# Tuning an antibody against a Brevundimonas monooxygenase

The starting design is an antibody Fv that sits on antibiotic biosynthesis monooxygenase from Brevundimonas sp., mainly through its heavy-chain loops.

Target: MYGLITRLTANPGQREALTELLVGGLAYRPGCLSYIVALDPQTHDGLWVTEVWMDEAAHKASLAMPETKSFTTRGWPMIATMHDTVVTQPVGGLGLD

Starting design: VH: EVQLEQSGAELMKPGASVKISCKATGYIVTRRVVEWIKQRPGHSLEWIGEIYPLAWFEYYNEKVKGKVTFTADASSNTAYMQLSSLTSEDSAVYYCARYDDGDVYWGQGTTLTVSS VL: DIELTQSPATLSVTPGDSVSLSCRASQSVSNSLHWYQQKSHESPRLLIKYASTLQSGIPSRFSGSGSGTDFTLSINSVETEDFGVYFCQQRLGRPFTFGGGTKLDIK

Backbone model:
Amino acid sequence: MYGLITRLTANPGQREALTELLVGGLAYRPGCLSYIVALDPQTHDGLWVTEVWMDEAAHKASLAMPETKSFTTRGWPMIATMHDTVVTQPVGGLGLD
Amino acid sequence: EVQLEQSGAELMKPGASVKISCKATGYIVTRRVVEWIKQRPGHSLEWIGEIYPLAWFEYYNEKVKGKVTFTADASSNTAYMQLSSLTSEDSAVYYCARYDDGDVYWGQGTTLTVSS
Amino acid sequence: DIELTQSPATLSVTPGDSVSLSCRASQSVSNSLHWYQQKSHESPRLLIKYASTLQSGIPSRFSGSGSGTDFTLSINSVETEDFGVYFCQQRLGRPFTFGGGTKLDIK
């Protein structure tokens, strides 16, 4: 499995709209096993996105999908700062067994 | 420690293309946004755009659309900016940069001279 | 695009003077405004982040204030190493534009 953990900050006032685009647009791509968008309770505009993919190839293939291209146009401009992305090797968990 | 090391100065003719490199040390370049900035002699800094290589999210300043392409190579840990159809207006120092929670790490700059 | 107007364009001062540099945005950028110093033939150096937070390693004689559209960089008792050009940058909306700069010269 191939995991991604990303912290980002939305533009002021755009966190809710960005969350909707992430969950509605990117969460249901083939090969994605888990896609969790979480608000950062310590900031007004902070978000965490946690992803688990079958493998890196499935994630790479998702980059060409219409959903991902739509996000590049509509959602990316709502992101003020993309802070960090951590790549992980998920080994399991509730919901991933 | 985070460092960005850029390729050396370039002397090019009008109409050519050039590829400026930005090698990262201390982190994996494809996991962070890389930004590119232009500075003409005696002018302010001009933000050109950015790429998040892991997901190929990118943004180009409208002023450079069609002229500039960003790429990155994970195996060499290097980001690239290609400029095409060079004119004298492209003569500048070009910086790569990484933004990190209000911190920014700058490359040393690459001087591009376009002359006929 | 969000325009940043810096004033004055040039300041001539004697070491020991205190100065204030202005940056005004064409629309609110909240606190998403950062200040840089650039010396001749060098990359810019971050001084102040998020309008008022001093970057680690920057002398305490530098300070920033403001929010929304009006921002100020202050240097209390200018030293000879402070001469150069100062830029503001907003990072609220793409493109992340810079101001035109204020040159700090020796009088």

Every structure and binding outcome here is a computer prediction, not a measurement. Numbering runs sequentially along each chain, rather than by an antibody scheme.

Heavy-chain V33, E50, Y52 and F57 gather around the target's helical W76, while heavy-chain R31, R32, L54 and D101 meet its H83–V87 stretch. Light-chain L92 and R94 reach target P12 and I79. Each variant is compared with the parent sequence, the best design so far.

## Heavy-chain E50L/D101E, light-chain R91W/R94S

Problem: How do these substitutions affect the predicted favourability of binding?

Solution: It drops sharply, and no reliable complex emerges. In the parent, heavy-chain E50 and D101 hydrogen-bond to target W76 and H83, and light-chain R94 to the target's I79 backbone. Light-chain R91 has no stable contact. No single substitution can be blamed.

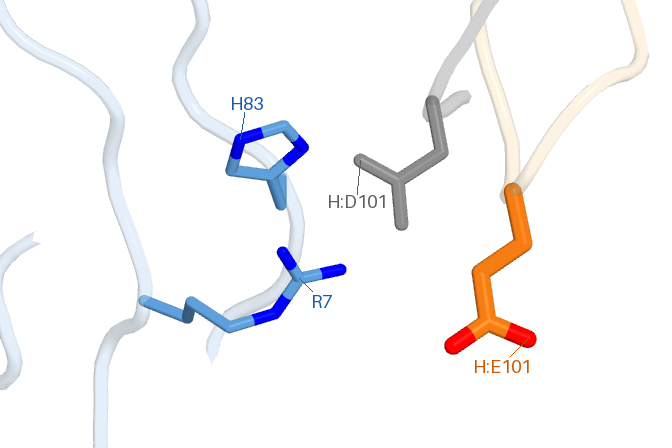
Heavy-chain D101E overlaid on the parent's pose near target R7 and H83, with the old side chain gray, the new one orange and target residues blue. The close-ups each come from a single predicted structure, whose polar contacts are dashed; the discussion ignores those that don't recur across predictions.

## Heavy-chain L54Y/F57Y, light-chain R91K/F96L

Problem: These substitutions would impair predicted recognition. True?

Solution: True, and severely: the variant has no dependable pose. In CDR-H2, L54 lies against target L4 and T85, and F57 against target F71 and W76. Tyrosines might crowd these sites, though the two light-chain changes, which lack steady target contacts, could also matter.

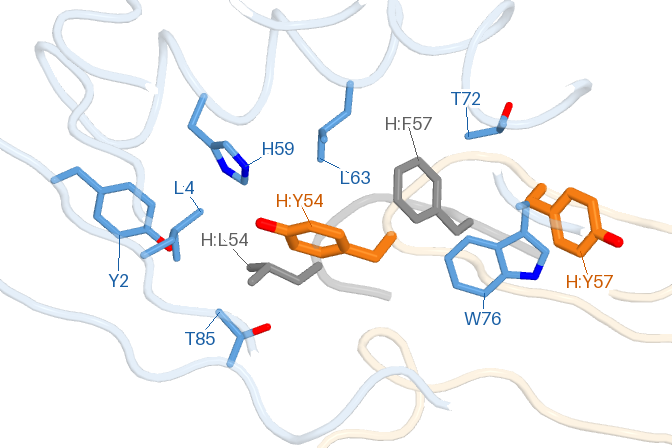
Heavy-chain L54Y/F57Y near target L4, W76 and T85.

## Light-chain R94A

Problem: Is R94A predicted to retain less affinity than the parent sequence?

Solution: Yes, far less, and its placement becomes uncertain. Alanine cannot reproduce this CDR-L3 arginine's hydrogen bond to the target's I79 backbone. A long, polar side chain seems important here, which may also help explain the earlier variant containing R94S.

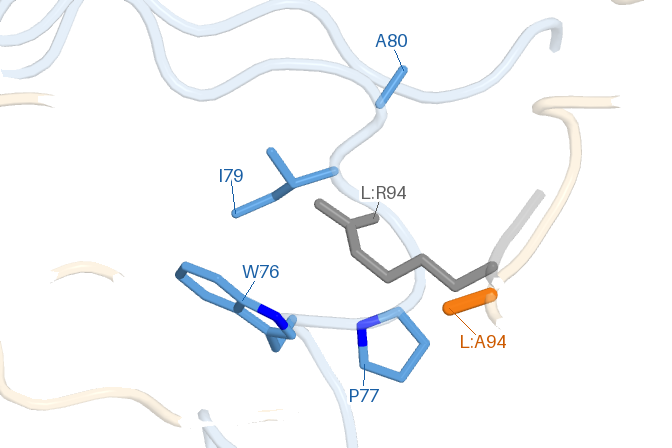
Light-chain R94A near target W76, P77 and I79.

## Heavy-chain V33T/L54M/F57V, light-chain R94I

Problem: Would this combination be a predicted gain or loss for binding?

Solution: A large loss, with no convincing pose. Heavy-chain V33 normally touches target W76 and M82, and threonine adds polarity to that patch while both CDR-H2 contacts change shape. Removing light-chain R94 could suffice by itself.

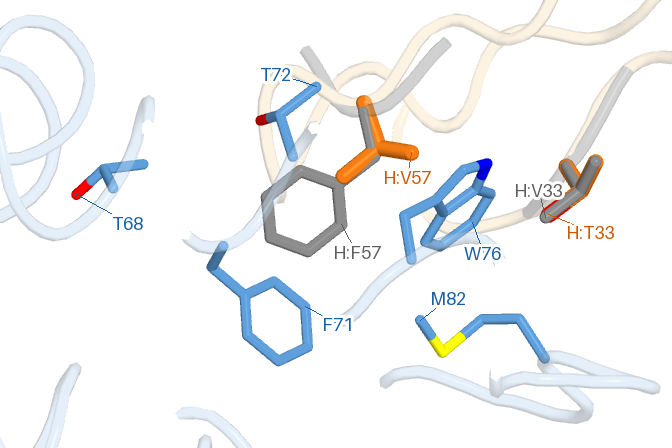
Heavy-chain F57V/V33T overlaid on the parent's pose near target F71, W76 and M82.

## Heavy-chain F57N

Problem: Would the F57N variant be expected to lose grip?

Solution: No, it holds about the same. Asparagine gives up target F71 but stays against W76 and hydrogen-bonds to T72. Elsewhere, heavy-chain L54 leaves target L4, and the light-chain L92 backbone bonds to target N11. Polar contacts apparently compensate for lost packing.

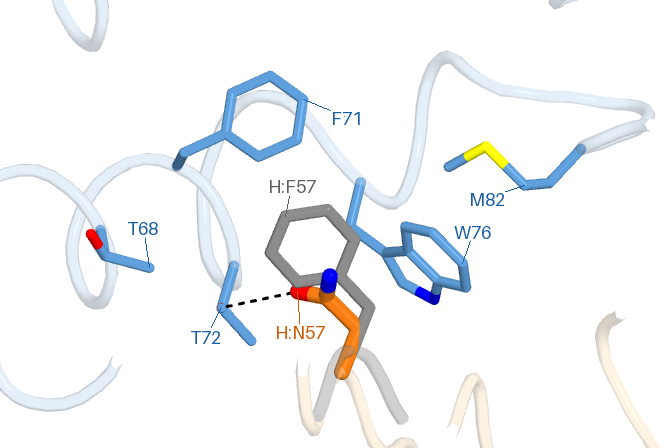
Heavy-chain F57N near target F71, T72 and W76.

## Light-chain L92F

Problem: Would L92F help or hurt the modelled interaction?

Solution: Neither, really. Leucine rests on target P12, whereas phenylalanine only grazes N11 and P12. This CDR-L3 contact probably contributes little.

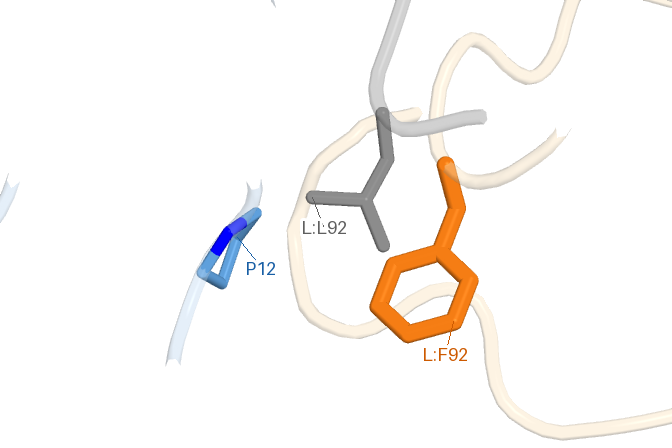
Light-chain L92F beside target P12.

## Heavy-chain R31L

Problem: What does R31L do to the computed favourability of binding?

Solution: It goes up. This CDR-H1 arginine touches target V87 without forming a salt bridge. Leucine covers both T85 and V87, and heavy-chain L54 gains contact with target H59. A compact hydrophobic side chain seems to suit this uncharged patch. R31L joins the parent sequence.

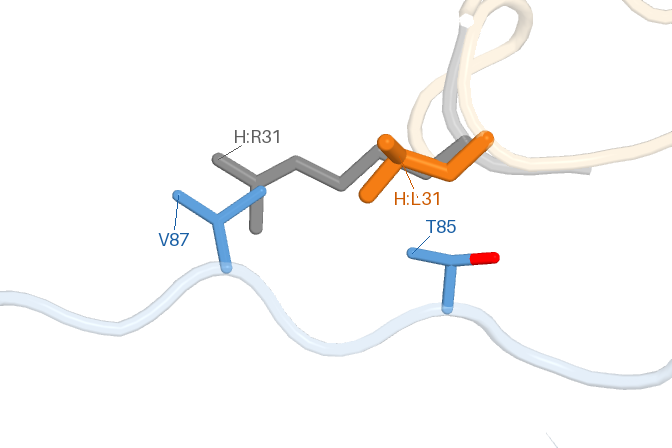
Heavy-chain R31L beside target T85 and V87.

## Heavy-chain F57P

Problem: F57P would impair predicted recognition. True?

Solution: True, and greatly. Proline touches target T72 instead of F71 and W76. Heavy-chain W56 moves onto target W76 and M82, while heavy-chain Y52 loses W76 and V33 loses M82. Since asparagine is tolerated here, proline's constrained backbone probably distorts CDR-H2.

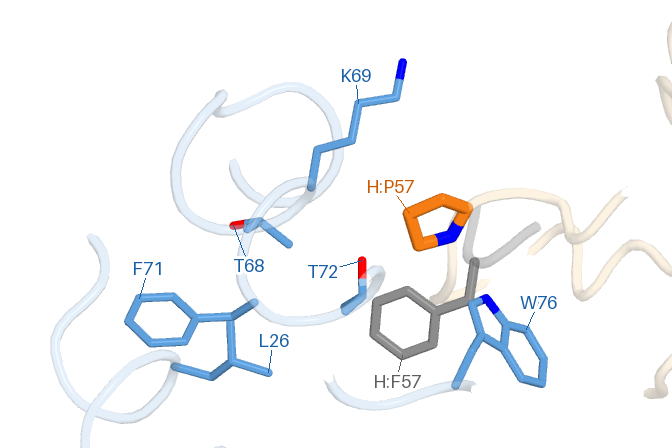
Heavy-chain F57P near target F71, T72 and W76.

## Heavy-chain E50K/Y52K/F57Y, light-chain Y50N

Problem: Is this variant expected to retain less affinity than the parent sequence?

Solution: Yes, much less, and no trustworthy pose remains. All three heavy-chain positions contact target W76 in the parent, whereas light-chain Y50 only brushes target T81. Two lysines beside a largely hydrophobic patch are plausible culprits, but neither is tested alone.

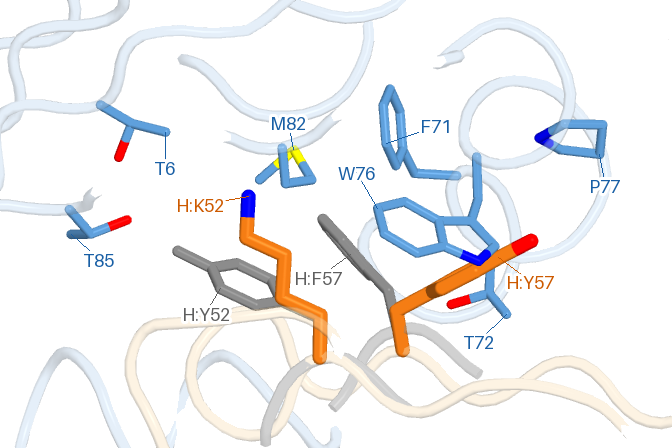
Heavy-chain Y52K/F57Y overlaid on the parent's pose near target W76, M82 and T85.

## Heavy-chain Y52N

Problem: Would Y52N be a gain or a loss for predicted binding?

Solution: A large loss. This CDR-H2 tyrosine lies against target W76 and M82 and hydrogen-bonds to T85. Asparagine keeps only W76, and heavy-chain F57 loses target F71. A new salt bridge from heavy-chain R98 to target D84 does not compensate. Tyrosine's ring and hydroxyl appear to tie helix to strand.

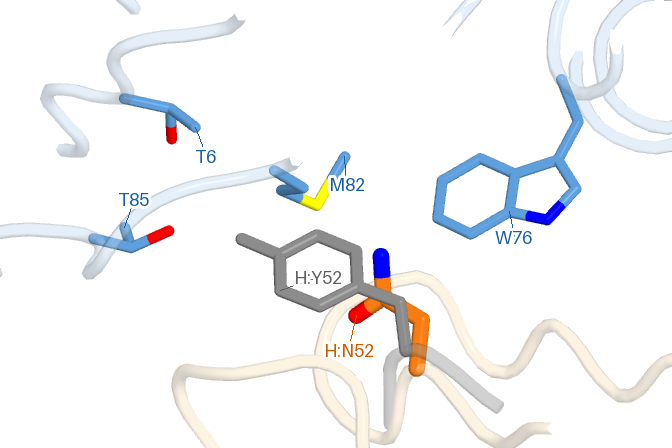
Heavy-chain Y52N near target W76, M82 and T85.

## Heavy-chain D101F

Problem: Would the D101F variant lose grip in the model?

Solution: Yes, it loosens. In the current parent, this CDR-H3 aspartate forms a salt bridge with target R7 and a hydrogen bond to H83. Phenylalanine still touches H83 but makes neither bond, which likely explains the decline.

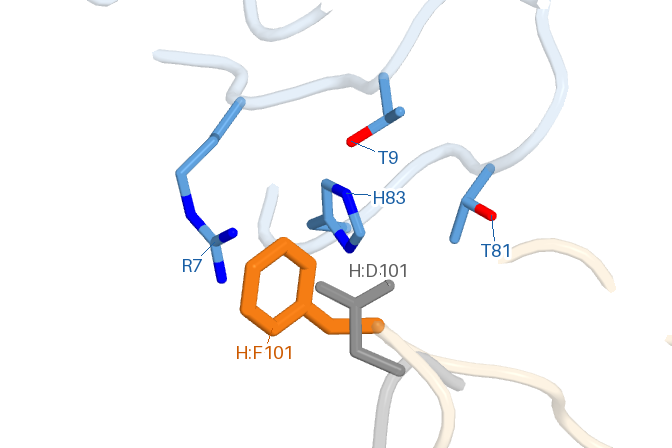
Heavy-chain D101F near target R7 and H83.

## Heavy-chain L54F/F57H/Y59L/D101M

Problem: Would these substitutions help or hurt the predicted interaction?

Solution: Hurt. Heavy-chain F54 adds target V87 to its contacts and H57 hydrogen-bonds to target W76, while heavy-chain L59 loses a faint touch on W76. Heavy-chain M101 forfeits the bonds to target R7 and H83. That echoes D101F, though the effects cannot be separated.

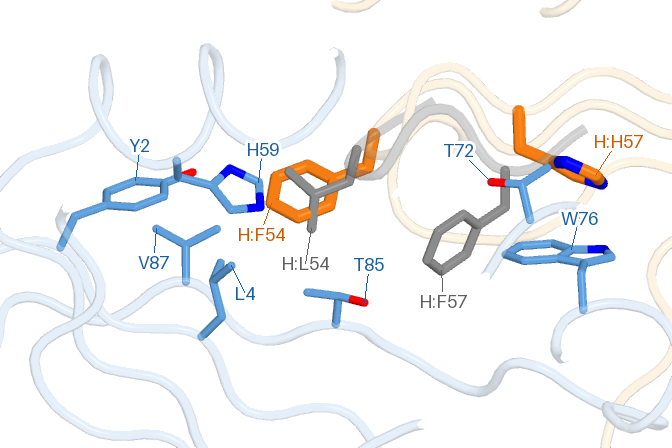
Heavy-chain L54F/F57H near target L4, W76 and V87.

## Heavy-chain W56E

Problem: How does W56E affect the modelled favourability of binding?

Solution: It rises sharply. The CDR-H2 tryptophan only skims target L63 and T72. Glutamate rests against L63 and forms a salt bridge with target K60, so a matched charge seems more useful than loosely placed bulk. Heavy-chain D101 also gains a hydrogen bond to target T9, while F57 leaves target F71. W56E joins the parent sequence.

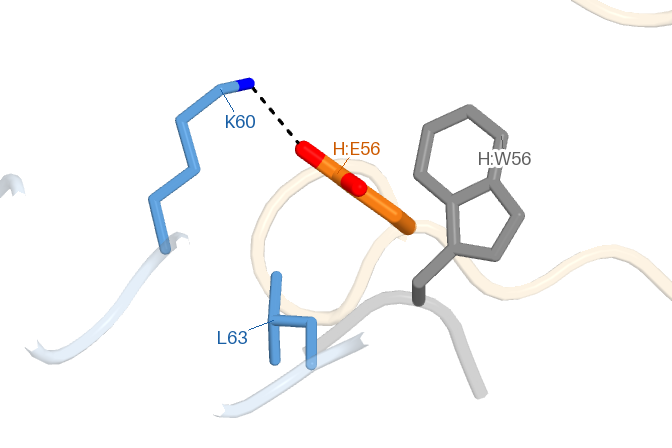
Heavy-chain W56E beside target K60 and L63.

## Heavy-chain A55L

Problem: A55L would impair predicted recognition. True?

Solution: Not true; recognition stays about steady. Alanine grazes target L63, and leucine extends to H59 and W76 just as lightly, apparently without filling a pocket. Heavy-chain R32 gains a hydrogen bond to the target's M82 backbone, but the parent sequence stays unchanged.

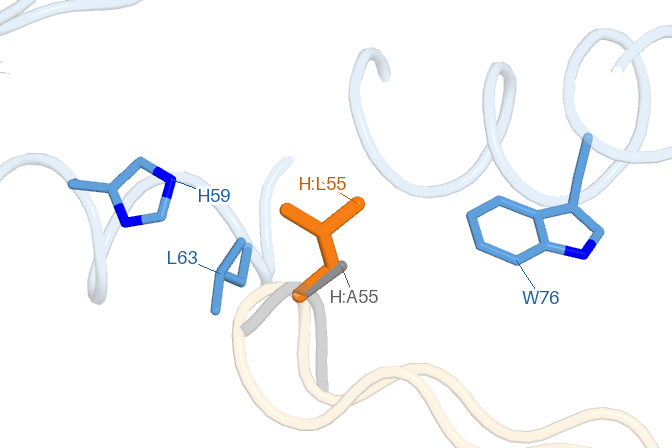
Heavy-chain A55L near target H59, L63 and W76.

## Heavy-chain R32H/A55L/Y99F/V104E

Problem: Is this variant predicted to retain less affinity than the parent sequence?

Solution: No, it holds more. Heavy-chain H32 stays against target H83 and D84, trading arginine's D84 salt bridge for a hydrogen bond to the M82 backbone. Heavy-chain R98 takes over that bridge, and the L31 backbone bonds to the backbone of target T85. Heavy-chain D101 loses its hydrogen bond to target H83.

Heavy-chain L55 and F99 make only light contact, and E104 makes no steady contact. A55L alone is neutral, but the credit cannot be assigned further. All four enter the parent sequence.

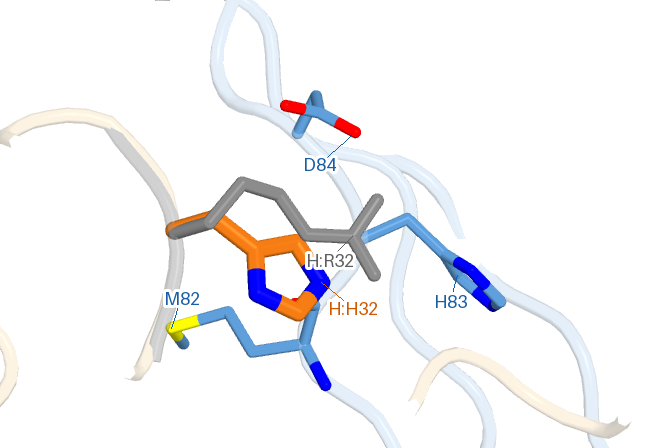
Heavy-chain R32H beside target M82, H83 and D84.

## Heavy-chain H32R/F57L/D101M, light-chain L92G

Problem: Would this combination be a gain or a loss for computed binding?

Solution: A loss. Heavy-chain R32 reclaims target D84, while R98 loses that bridge and L31 loses target T85. Heavy-chain L57 preserves contact with target T72 and W76, but M101 leaves target H83, and light-chain G92 only brushes target N11 and P12. Several small losses may add up.

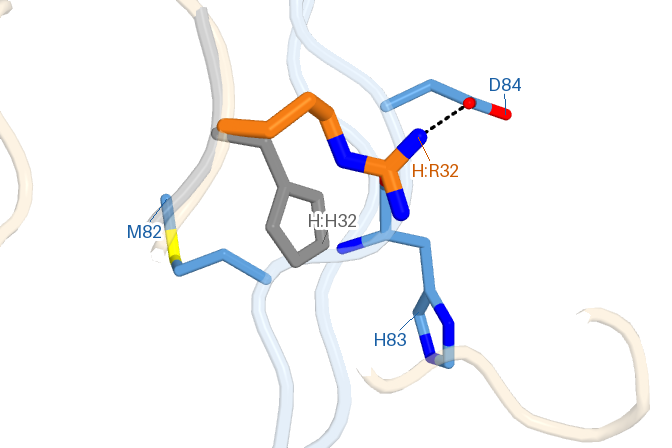
Heavy-chain H32R beside target M82, H83 and D84.

## What this target wants from a binder

The best design carries heavy-chain R31L/R32H/A55L/W56E/Y99F/V104E. It has a confidently modelled interface and is predicted to bind far better than the start.

Final design: VH: EVQLEQSGAELMKPGASVKISCKATGYIVTLHVVEWIKQRPGHSLEWIGEIYPLLEFEYYNEKVKGKVTFTADASSNTAYMQLSSLTSEDSAVYYCARFDDGDEYWGQGTTLTVSS VL: DIELTQSPATLSVTPGDSVSLSCRASQSVSNSLHWYQQKSHESPRLLIKYASTLQSGIPSRFSGSGSGTDFTLSINSVETEDFGVYFCQQRLGRPFTFGGGTKLDIK

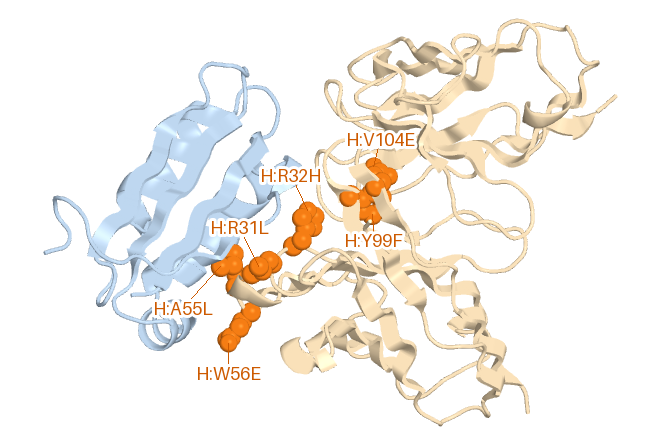
The final complex, with the target pale blue, the binder pale orange and side chains that differ from the start as orange spheres.

The predictions favour tyrosine at heavy-chain 52, spanning target W76, M82 and T85; a compact hydrophobe at heavy-chain 31, against target T85 and V87; and an acid at heavy-chain 56, facing target K60. They also favour aspartate at heavy-chain 101, beside target H83, and arginine at light-chain 94, which ends up against target W76.

Heavy-chain H32 and R98, engaging the target's M82 backbone and D84, are supported only as part of a combination. Heavy-chain V33, E50 and L54 are worth keeping, though none is changed alone. Heavy-chain 55 and 57 and light-chain 92 allow some variation.

The predictions disfavour proline at heavy-chain 57, shrinking heavy-chain Y52, hydrophobic replacements for heavy-chain D101, and removing light-chain R94.